Designing a minibinder against the ribonuclease VapC

The site on Brevundimonas VapC posed a mixed chemical problem: a binder had to cover exposed leucines and valines while accommodating the charged arginines around them.

Target sequence: MVVLALDTSEIVAALRRRPRYDRRCFDQARHEGVPLLISAIVVHELVRGASISQQPAENTALVERYLRDFETIDFTTDDAASSGRLSSELRAAGTPIGDIDTLIAGQALARSWTLVTRNVRHFGRVPGLSLIDWSIGPDPLSAEEIAGRVNG

Starting binder: DEFSDEEAIILAMIFFQSQVSNGGSPAEALEAFGFSDDDDEELLEQAKRYFAEEGDEELLDALNEQ

Structure prediction before any mutation:
């Protein structure tokens, strides 16, 4: 069974009904009963944004209401250790991806998650991380597809 | 729960604001969304309108320097 975790870019993109976004994959996963997981780090990102907004109470309530559609997974010591090792590896390779993304990617590696994201340029730099981009399809990206996104 | 188009835009802009507040440039925040080429320009305009309506002059100025 494939375990899917969604990063923040994907969960906010899923709500847009513009012609340039195809949410068929999101709806299909829910129809098939695939758990839609998010990291507690995603919660941190959204609550921080709401807390500093011009309407923090209303926007926090909106964030909390939306997050009920997902299963939130705590960020543990093992996740932290994985993300710390990943951070060191990315710096040594000269390919850092930012602290928040490193936490999410490290957790995904520790948990053997497939990460659903619109940000393949960043997460594609993470060795061994399985990625899906729902804007183009339901299947994990090949190493060739990832290299094309990272290097192109 | 069902969410309106306006609520979806607000959630996207909350994420954008979070990225900028974490030390990201507006360009880096837009990249974090993983935009397609066409979506980048539309989302930037939506973000400018949102922050103009909210009266957040510092974020609006940062977006206009894109």
């Amino acid at each position: 069974m494939v375990v899917l975790a969604l990063d923040t870019s994907e969960i906010v993109a899923a709500l847009r009904r513009r012609p340039r976004y195809d949410r068929r994959c999101f709806d299909q996963a829910r129809h098939e009963g695939v758990p839609l997981l998010i990291s507690a780090i995603v919660v941190h990102e959204l609550v921080r944004g709401a807390s500093i907004s011009q309407q923090p109470a209303e926007n926090t309530a909106l964030v909390e209401r939306y997050l009920r559609d997902f299963e939130t997974i705590d960020f543990t010591t093992d996740d932290a250790a994985s993300s710390g090792r990943l951070s060191s590896e990315l710096r040594a390779a000269g390919t850092p991806i930012g602290d928040i993304d490193t936490l999410i990617a490290g957790q995904a590696l520790a948990r053997s998650w497939t990460l659903v994201t619109r940000n393949v340029r960043h997460f594609g730099r993470v060795p061994g991380l399985s990625l899906i981009d729902w804007s183009i399809g339901p299947d994990p990206l090949s190493a060739e597809e990832i290299a094309g996104r990272v290097n192109g | 729960d069902e969410f309106s188009d306006e609520e979806a835009i607000i959630l996207a802009m909350i994420f954008f604001q979070s990225q900028v507040s974490n030390g990201g440039s507006p360009a880096e925040a837009l990249e974090a969304f993983g935009f397609s080429d066409d979506d980048d320009e539309e989302l930037l305009e939506q973000a400018k309108r949102y922050f103009a309506e909210e009266g957040d002059e510092e974020l609006l100025d940062a977006l206009n320097e894109q």

All structures and binding effects were evaluated in silico, not measured. Below, positions refer to the binder, and residues named by letter and number belong to the target unless marked otherwise.

The starting binder laid its first helix across V12, L15, L62, V63 and Y66. Each variant was built on the working design, the best so far, and compared with it.

The first variant combined S to R at position 18 with A to G at position 32. The serine had hydrogen-bonded to the E45 backbone, and the alanine had grazed S9 and N119. The model expected greatly diminished binding and could not place the binder reliably. Arginine may have been too large here, or glycine may have loosened the second helix.

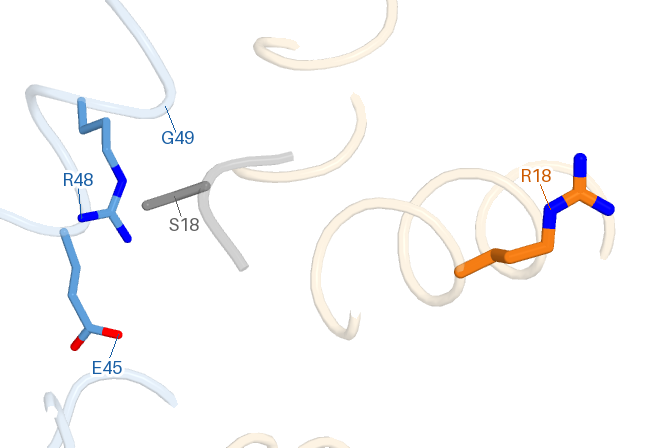
S to R at position 18 near E45, R48 and G49, overlaid on the earlier pose, with the old side chain gray, the new one orange and target residues blue. Each close-up shows one of several predicted models, with close polar atoms joined by dashes; some don't hold up in repeat predictions, and the text doesn't count them.

Next came A to Q at position 12, which had brushed V12, and E to Q at position 54, which had rested on Q54. The predicted hold was tighter, and this became the working design. Glutamine 12 of the binder packed against V12 and R16 and hydrogen-bonded to R16, while position 54 kept its partner. The longer reach at position 12 was the likelier cause, though neither mutation was tested alone.

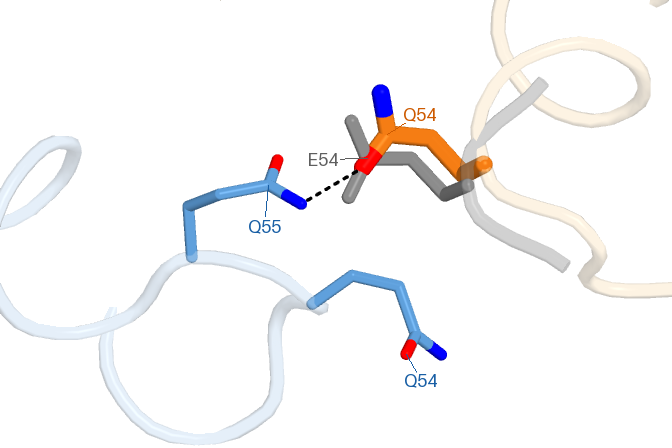
E to Q at position 54, beside target Q54 and Q55.

D to S at position 1, loosely near R65 and D69, was paired with Q to H at position 17, which lay against I52. This variant was predicted to bind on par with the working design and was not kept. Histidine still covered I52 and serine stayed near D69, so little had changed.

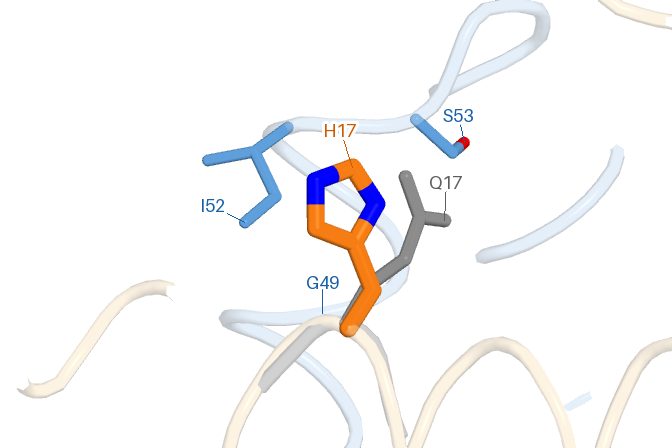
Q to H at position 17, with G49, I52 and S53.

Q to H at position 17 was then combined with A to L at position 8, where alanine had packed on L15. The model expected diminished binding. Both positions kept their partners, but the binder's F15 shifted from S9 toward L46. Since histidine had seemed harmless before, the bulkier leucine was the likelier problem.

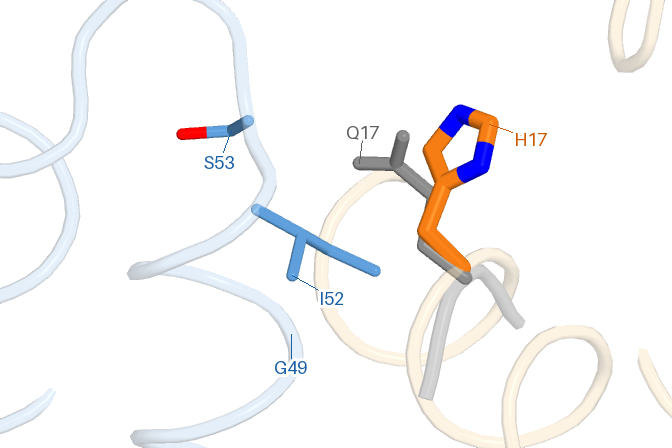
Q to H at position 17 in this variant, near G49, I52 and S53.

Another variant made N to T at position 22, A to N at position 27 and L to F at position 43. Position 22 had grazed R48 and I100, position 43 had grazed R16 and P19, and position 27 had no lasting contact. The predicted hold stayed about as it was, and none was adopted. Threonine only skimmed R48, and the others made no lasting contact. The salt bridge from position 31 to R121 vanished, apparently at little cost.

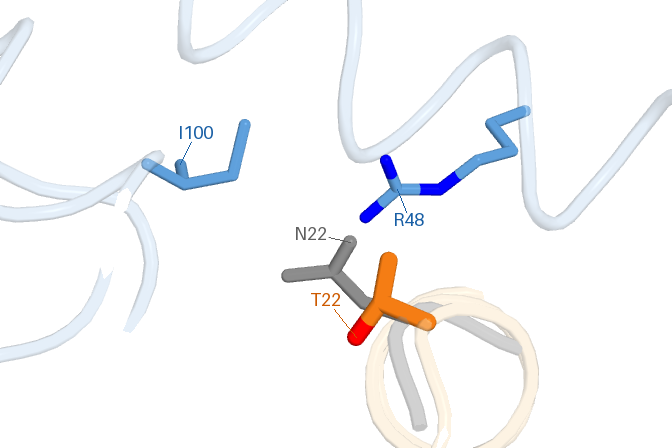
N to T at position 22, with R48 and I100.

S to Q at position 21 replaced a serine that had hydrogen-bonded to R48. The variant was predicted to be an inferior binder. Glutamine lay against R48 and I52 without that bond, and the bridge to R121 was lost again. The short hydroxyl side chain probably suited R48 better.

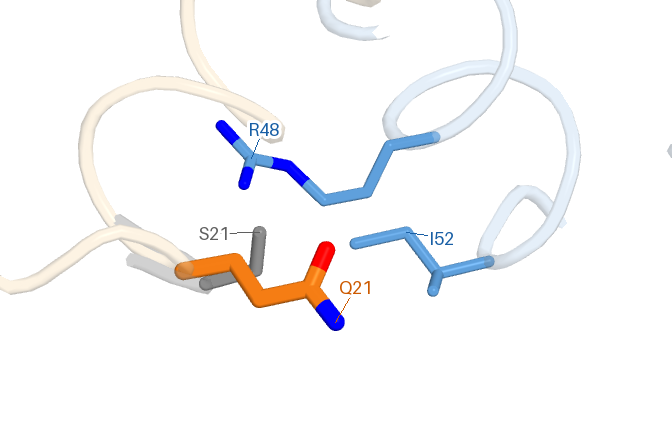
S to Q at position 21, with R48 and I52.

D to W at position 5 and I to H at position 10 altered a salt bridge to R17 and a packing contact with L62, respectively. The model expected sharply diminished binding. Tryptophan found no stable partner, and histidine only skimmed N59 and L62. Losing either the charge pair or the nonpolar cover could have been responsible.

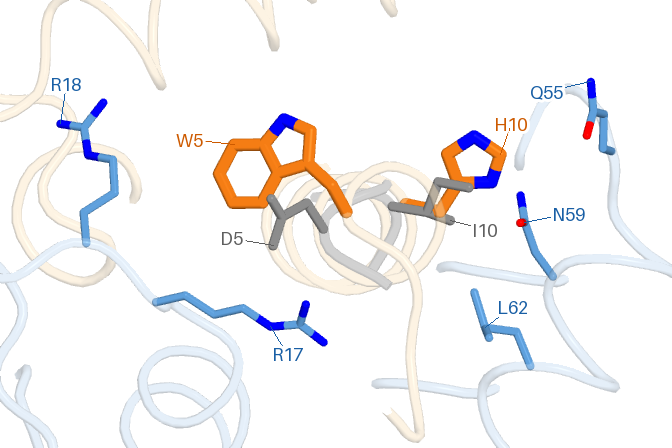
I to H at position 10 and D to W at position 5, with R17, R18, N59 and L62.

E to D at position 2, E to A at position 7 and L to I at position 43 came together. Glutamate at position 7 had packed on L62 and formed a salt bridge with R65; the other two had only grazed the target. The predicted hold was far looser, with no dependable pose. Alanine could not pair with R65, making it the leading suspect.

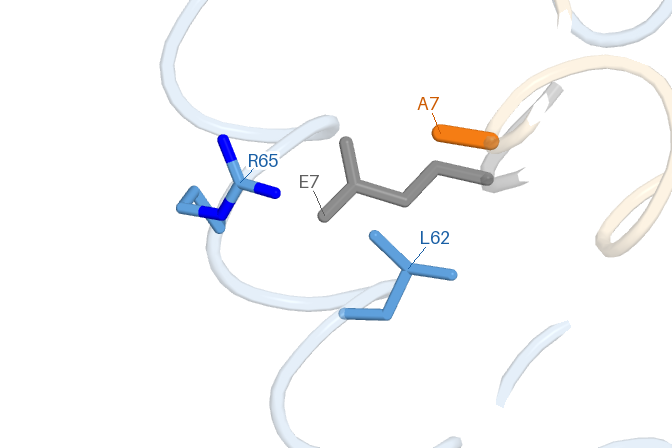
E to A at position 7, overlaid on the earlier pose beside L62 and R65.

I to L at position 14 was tried with D to S at position 1 and L to F at position 43, both at the fringe. The isoleucine had touched L46, G49, A50, N59 and V63. This was predicted to be a superior binder, and all three mutations entered the working design. Leucine kept only G49, A50 and N59, and the other two made no stable contact. Those two had appeared in neutral variants, which pointed to leucine, but the contacts did not explain the gain.

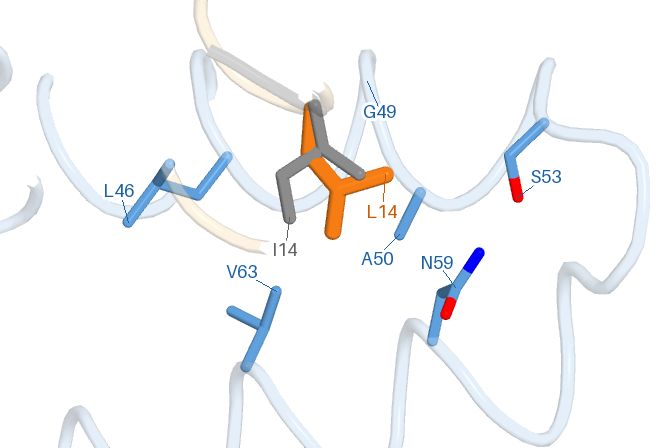
I to L at position 14, among L46, G49, A50, N59 and V63.

The next variant made L to F at position 14, F to Q at position 15 and D to T at position 56. The phenylalanine had covered T8, S9 and V12, the leucine had lain on G49, A50 and N59, and the aspartate had brushed Q54. The model expected much weaker binding and gave no reliable pose. A ring may have crowded position 14, or glutamine may have been too polar for position 15.

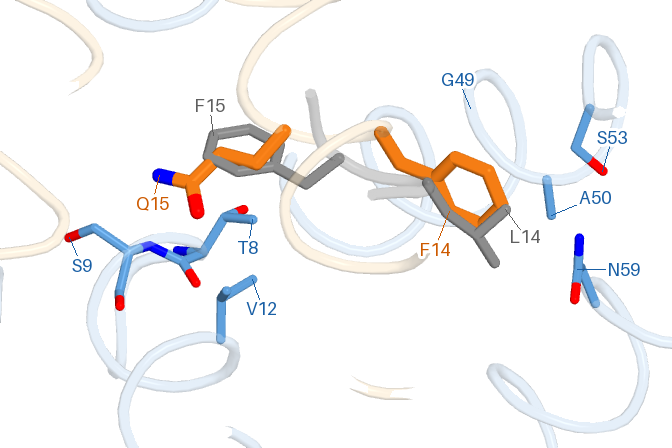
L to F at position 14 and F to Q at position 15, with T8, V12, G49, A50 and N59.

E to Y at position 2, G to D at position 34 and Q to W at position 46 followed. Position 2 had grazed R65, position 34 had grazed R118 and N119, and position 46 had hydrogen-bonded to the R18 backbone. The predicted hold was much looser. Tyrosine still only brushed R65, and the other two lost contact. Hydrogen bonds from position 12 to R16 and position 18 to R48 also disappeared, suggesting a wider disturbance.

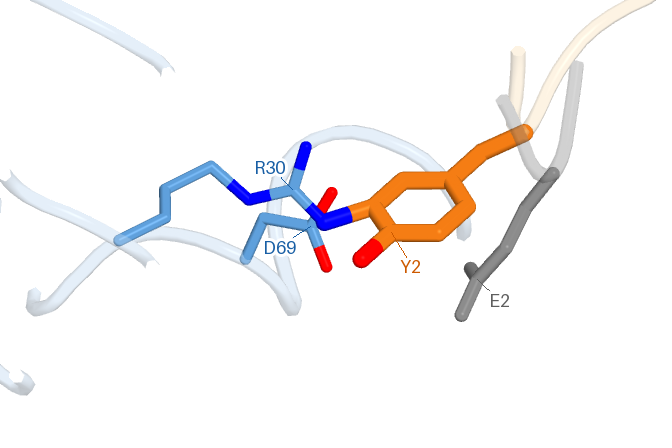
E to Y at position 2, with R30 and D69.

F to L at position 15 was then tested alone, at the contact with T8, S9 and V12. It was predicted to give a superior binder and joined the working design. Leucine kept T8 and V12 and reached I11, E45 and L46, while position 12 gained a hydrogen bond to the target's L15 backbone. A branched aliphatic chain seemed to fit this hollow better than a flat ring.

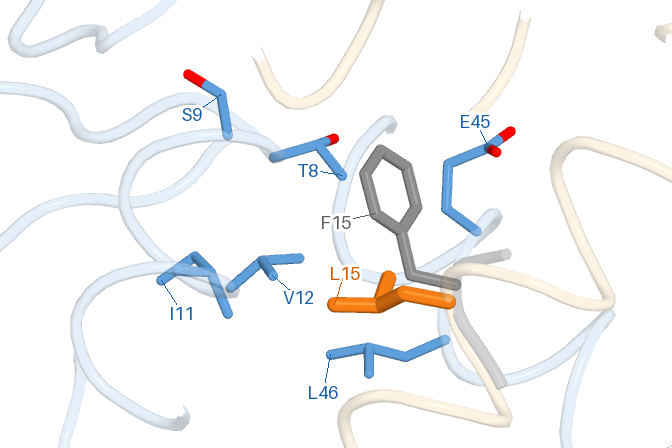
F to L at position 15, among T8, I11, V12, E45 and L46.

A to L at position 8 returned, with L to A at position 44 and Q to E at position 46. The alanine had packed on R17, position 44 had no lasting contact, and the glutamine had brushed R16. The model expected greatly diminished binding. Leucine reached V12, L15 and R16, and glutamate formed a salt bridge with R16, but positions 12 and 35 lost their packing there. Crowding at position 8 would fit both variants carrying this leucine, although the alanine at position 44 might also have weakened the fold.

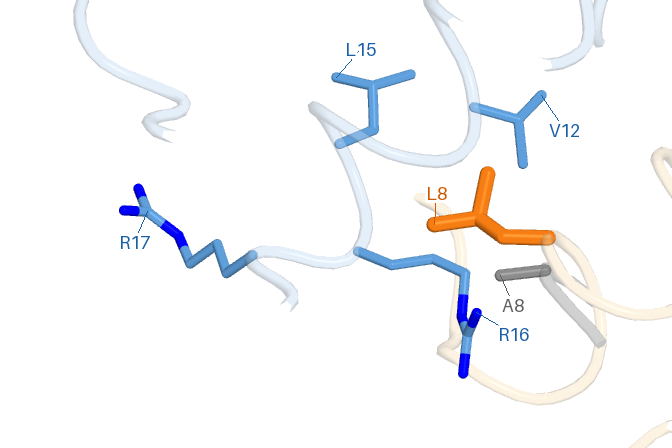
A to L at position 8, with V12, L15, R16 and R17.

F to Q at position 43 changed a residue that had only grazed R16. The predicted hold was far looser. Glutamine packed on R16 and hydrogen-bonded to it, but position 12 lost its contacts with L15 and R16. The new side chain may have displaced a more useful one, or the binder's fold may have needed a hydrophobic residue here.

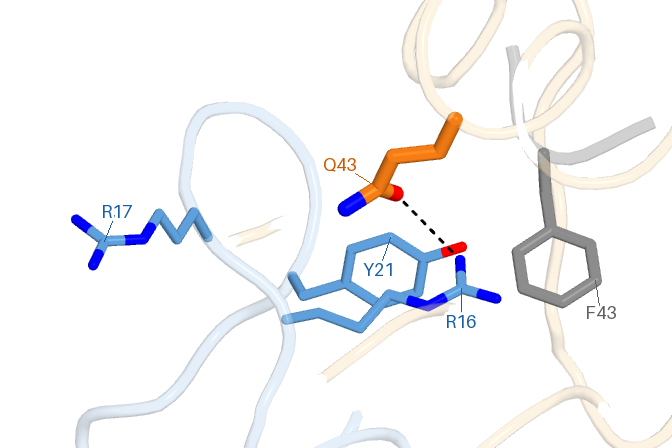
F to Q at position 43 near R16, R17 and Y21, with the old binder overlaid on the new pose.

D to S at position 5, the salt-bridge partner of R17, was combined with F to P at position 33, which had packed on T8 and V12. The variant was predicted to be far inferior. Serine lost contact, and proline lay instead against S9, R118 and N119. The missing charge, the lost cover on V12 or a distorted second helix could each have contributed.

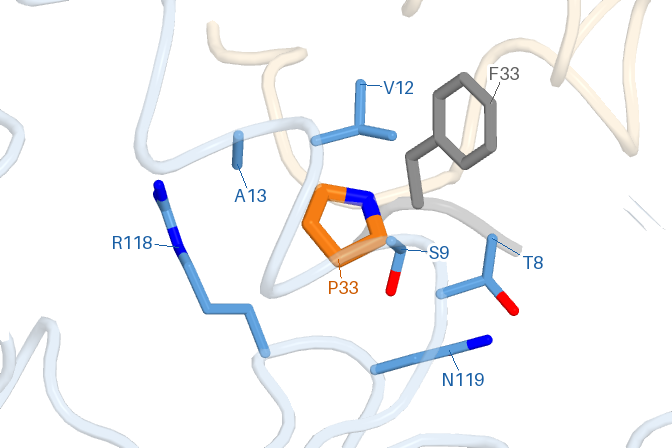
F to P at position 33, with T8, S9, V12, R118 and N119.

F to L at position 33 changed the same contact with T8 and V12. The model expected essentially unaltered binding, and phenylalanine stayed. Leucine covered both residues, suggesting that nonpolar bulk mattered more than aromaticity.

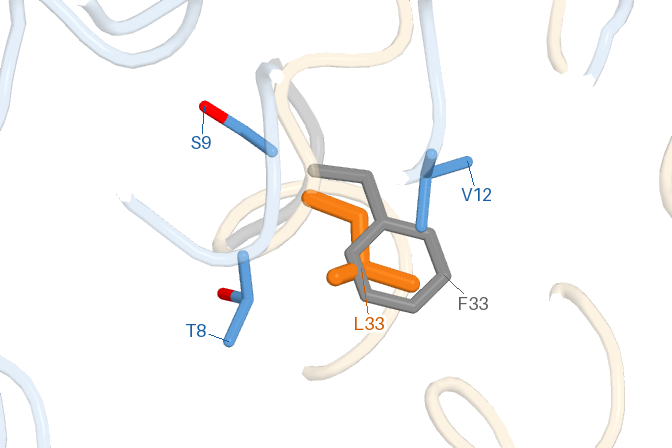
F to L at position 33, with T8, S9 and V12.

Q to F at position 12 came with S to E at position 21. The glutamine had packed on L15 and R16 and hydrogen-bonded to the L15 backbone; the serine now only brushed R48 and I52. The predicted hold was much looser. Phenylalanine merely skimmed V12 and L15, and glutamate lay on I52 without pairing with R48. The lost hydrogen bond and the longer chain at position 21 were both plausible causes.

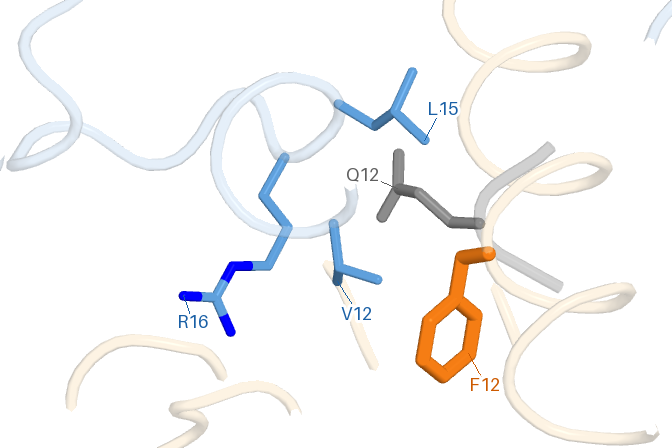
Q to F at position 12, with V12, L15 and R16.

The best design was therefore the one completed by F to L at position 15. It also carried serine at position 1, glutamine at 12 and 54, leucine at 14 and phenylalanine at 43. It had a confidently modelled interface and was predicted to bind far better than the start.

Final binder: SEFSDEEAIILQMLLFQSQVSNGGSPAEALEAFGFSDDDDEEFLEQAKRYFAEQGDEELLDALNEQ

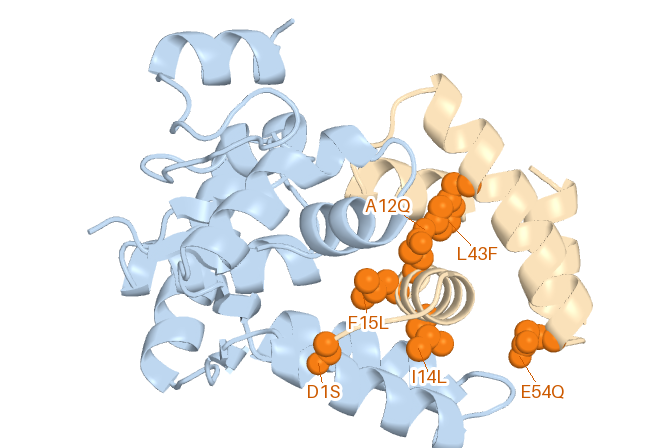
The final complex, with the target pale blue, the binder pale orange and side chains that differ from the start as orange spheres.

Overall, the predictions favored a nonpolar stripe on the first helix: isoleucine at position 10 and leucine at 11 over the L62 patch, leucine at 14 against G49 and A50, and leucine at 15 between V12 and L46. Phenylalanine at position 3 extended it, though positions 3 and 11 were never varied. Phenylalanine or leucine at 33 covered T8 and V12. Around this core, the favored designs had acids at positions 5 and 7 facing R17 and R65, glutamine at 12 beside L15 and R16, and serines at 18 and 21 near E45 and R48. The predictions argued against a longer side chain at position 21 and glutamine at 43. Less certainly, because these came with other mutations, they disfavored bulk at positions 8 and 18, proline at 33 and removal of either acid.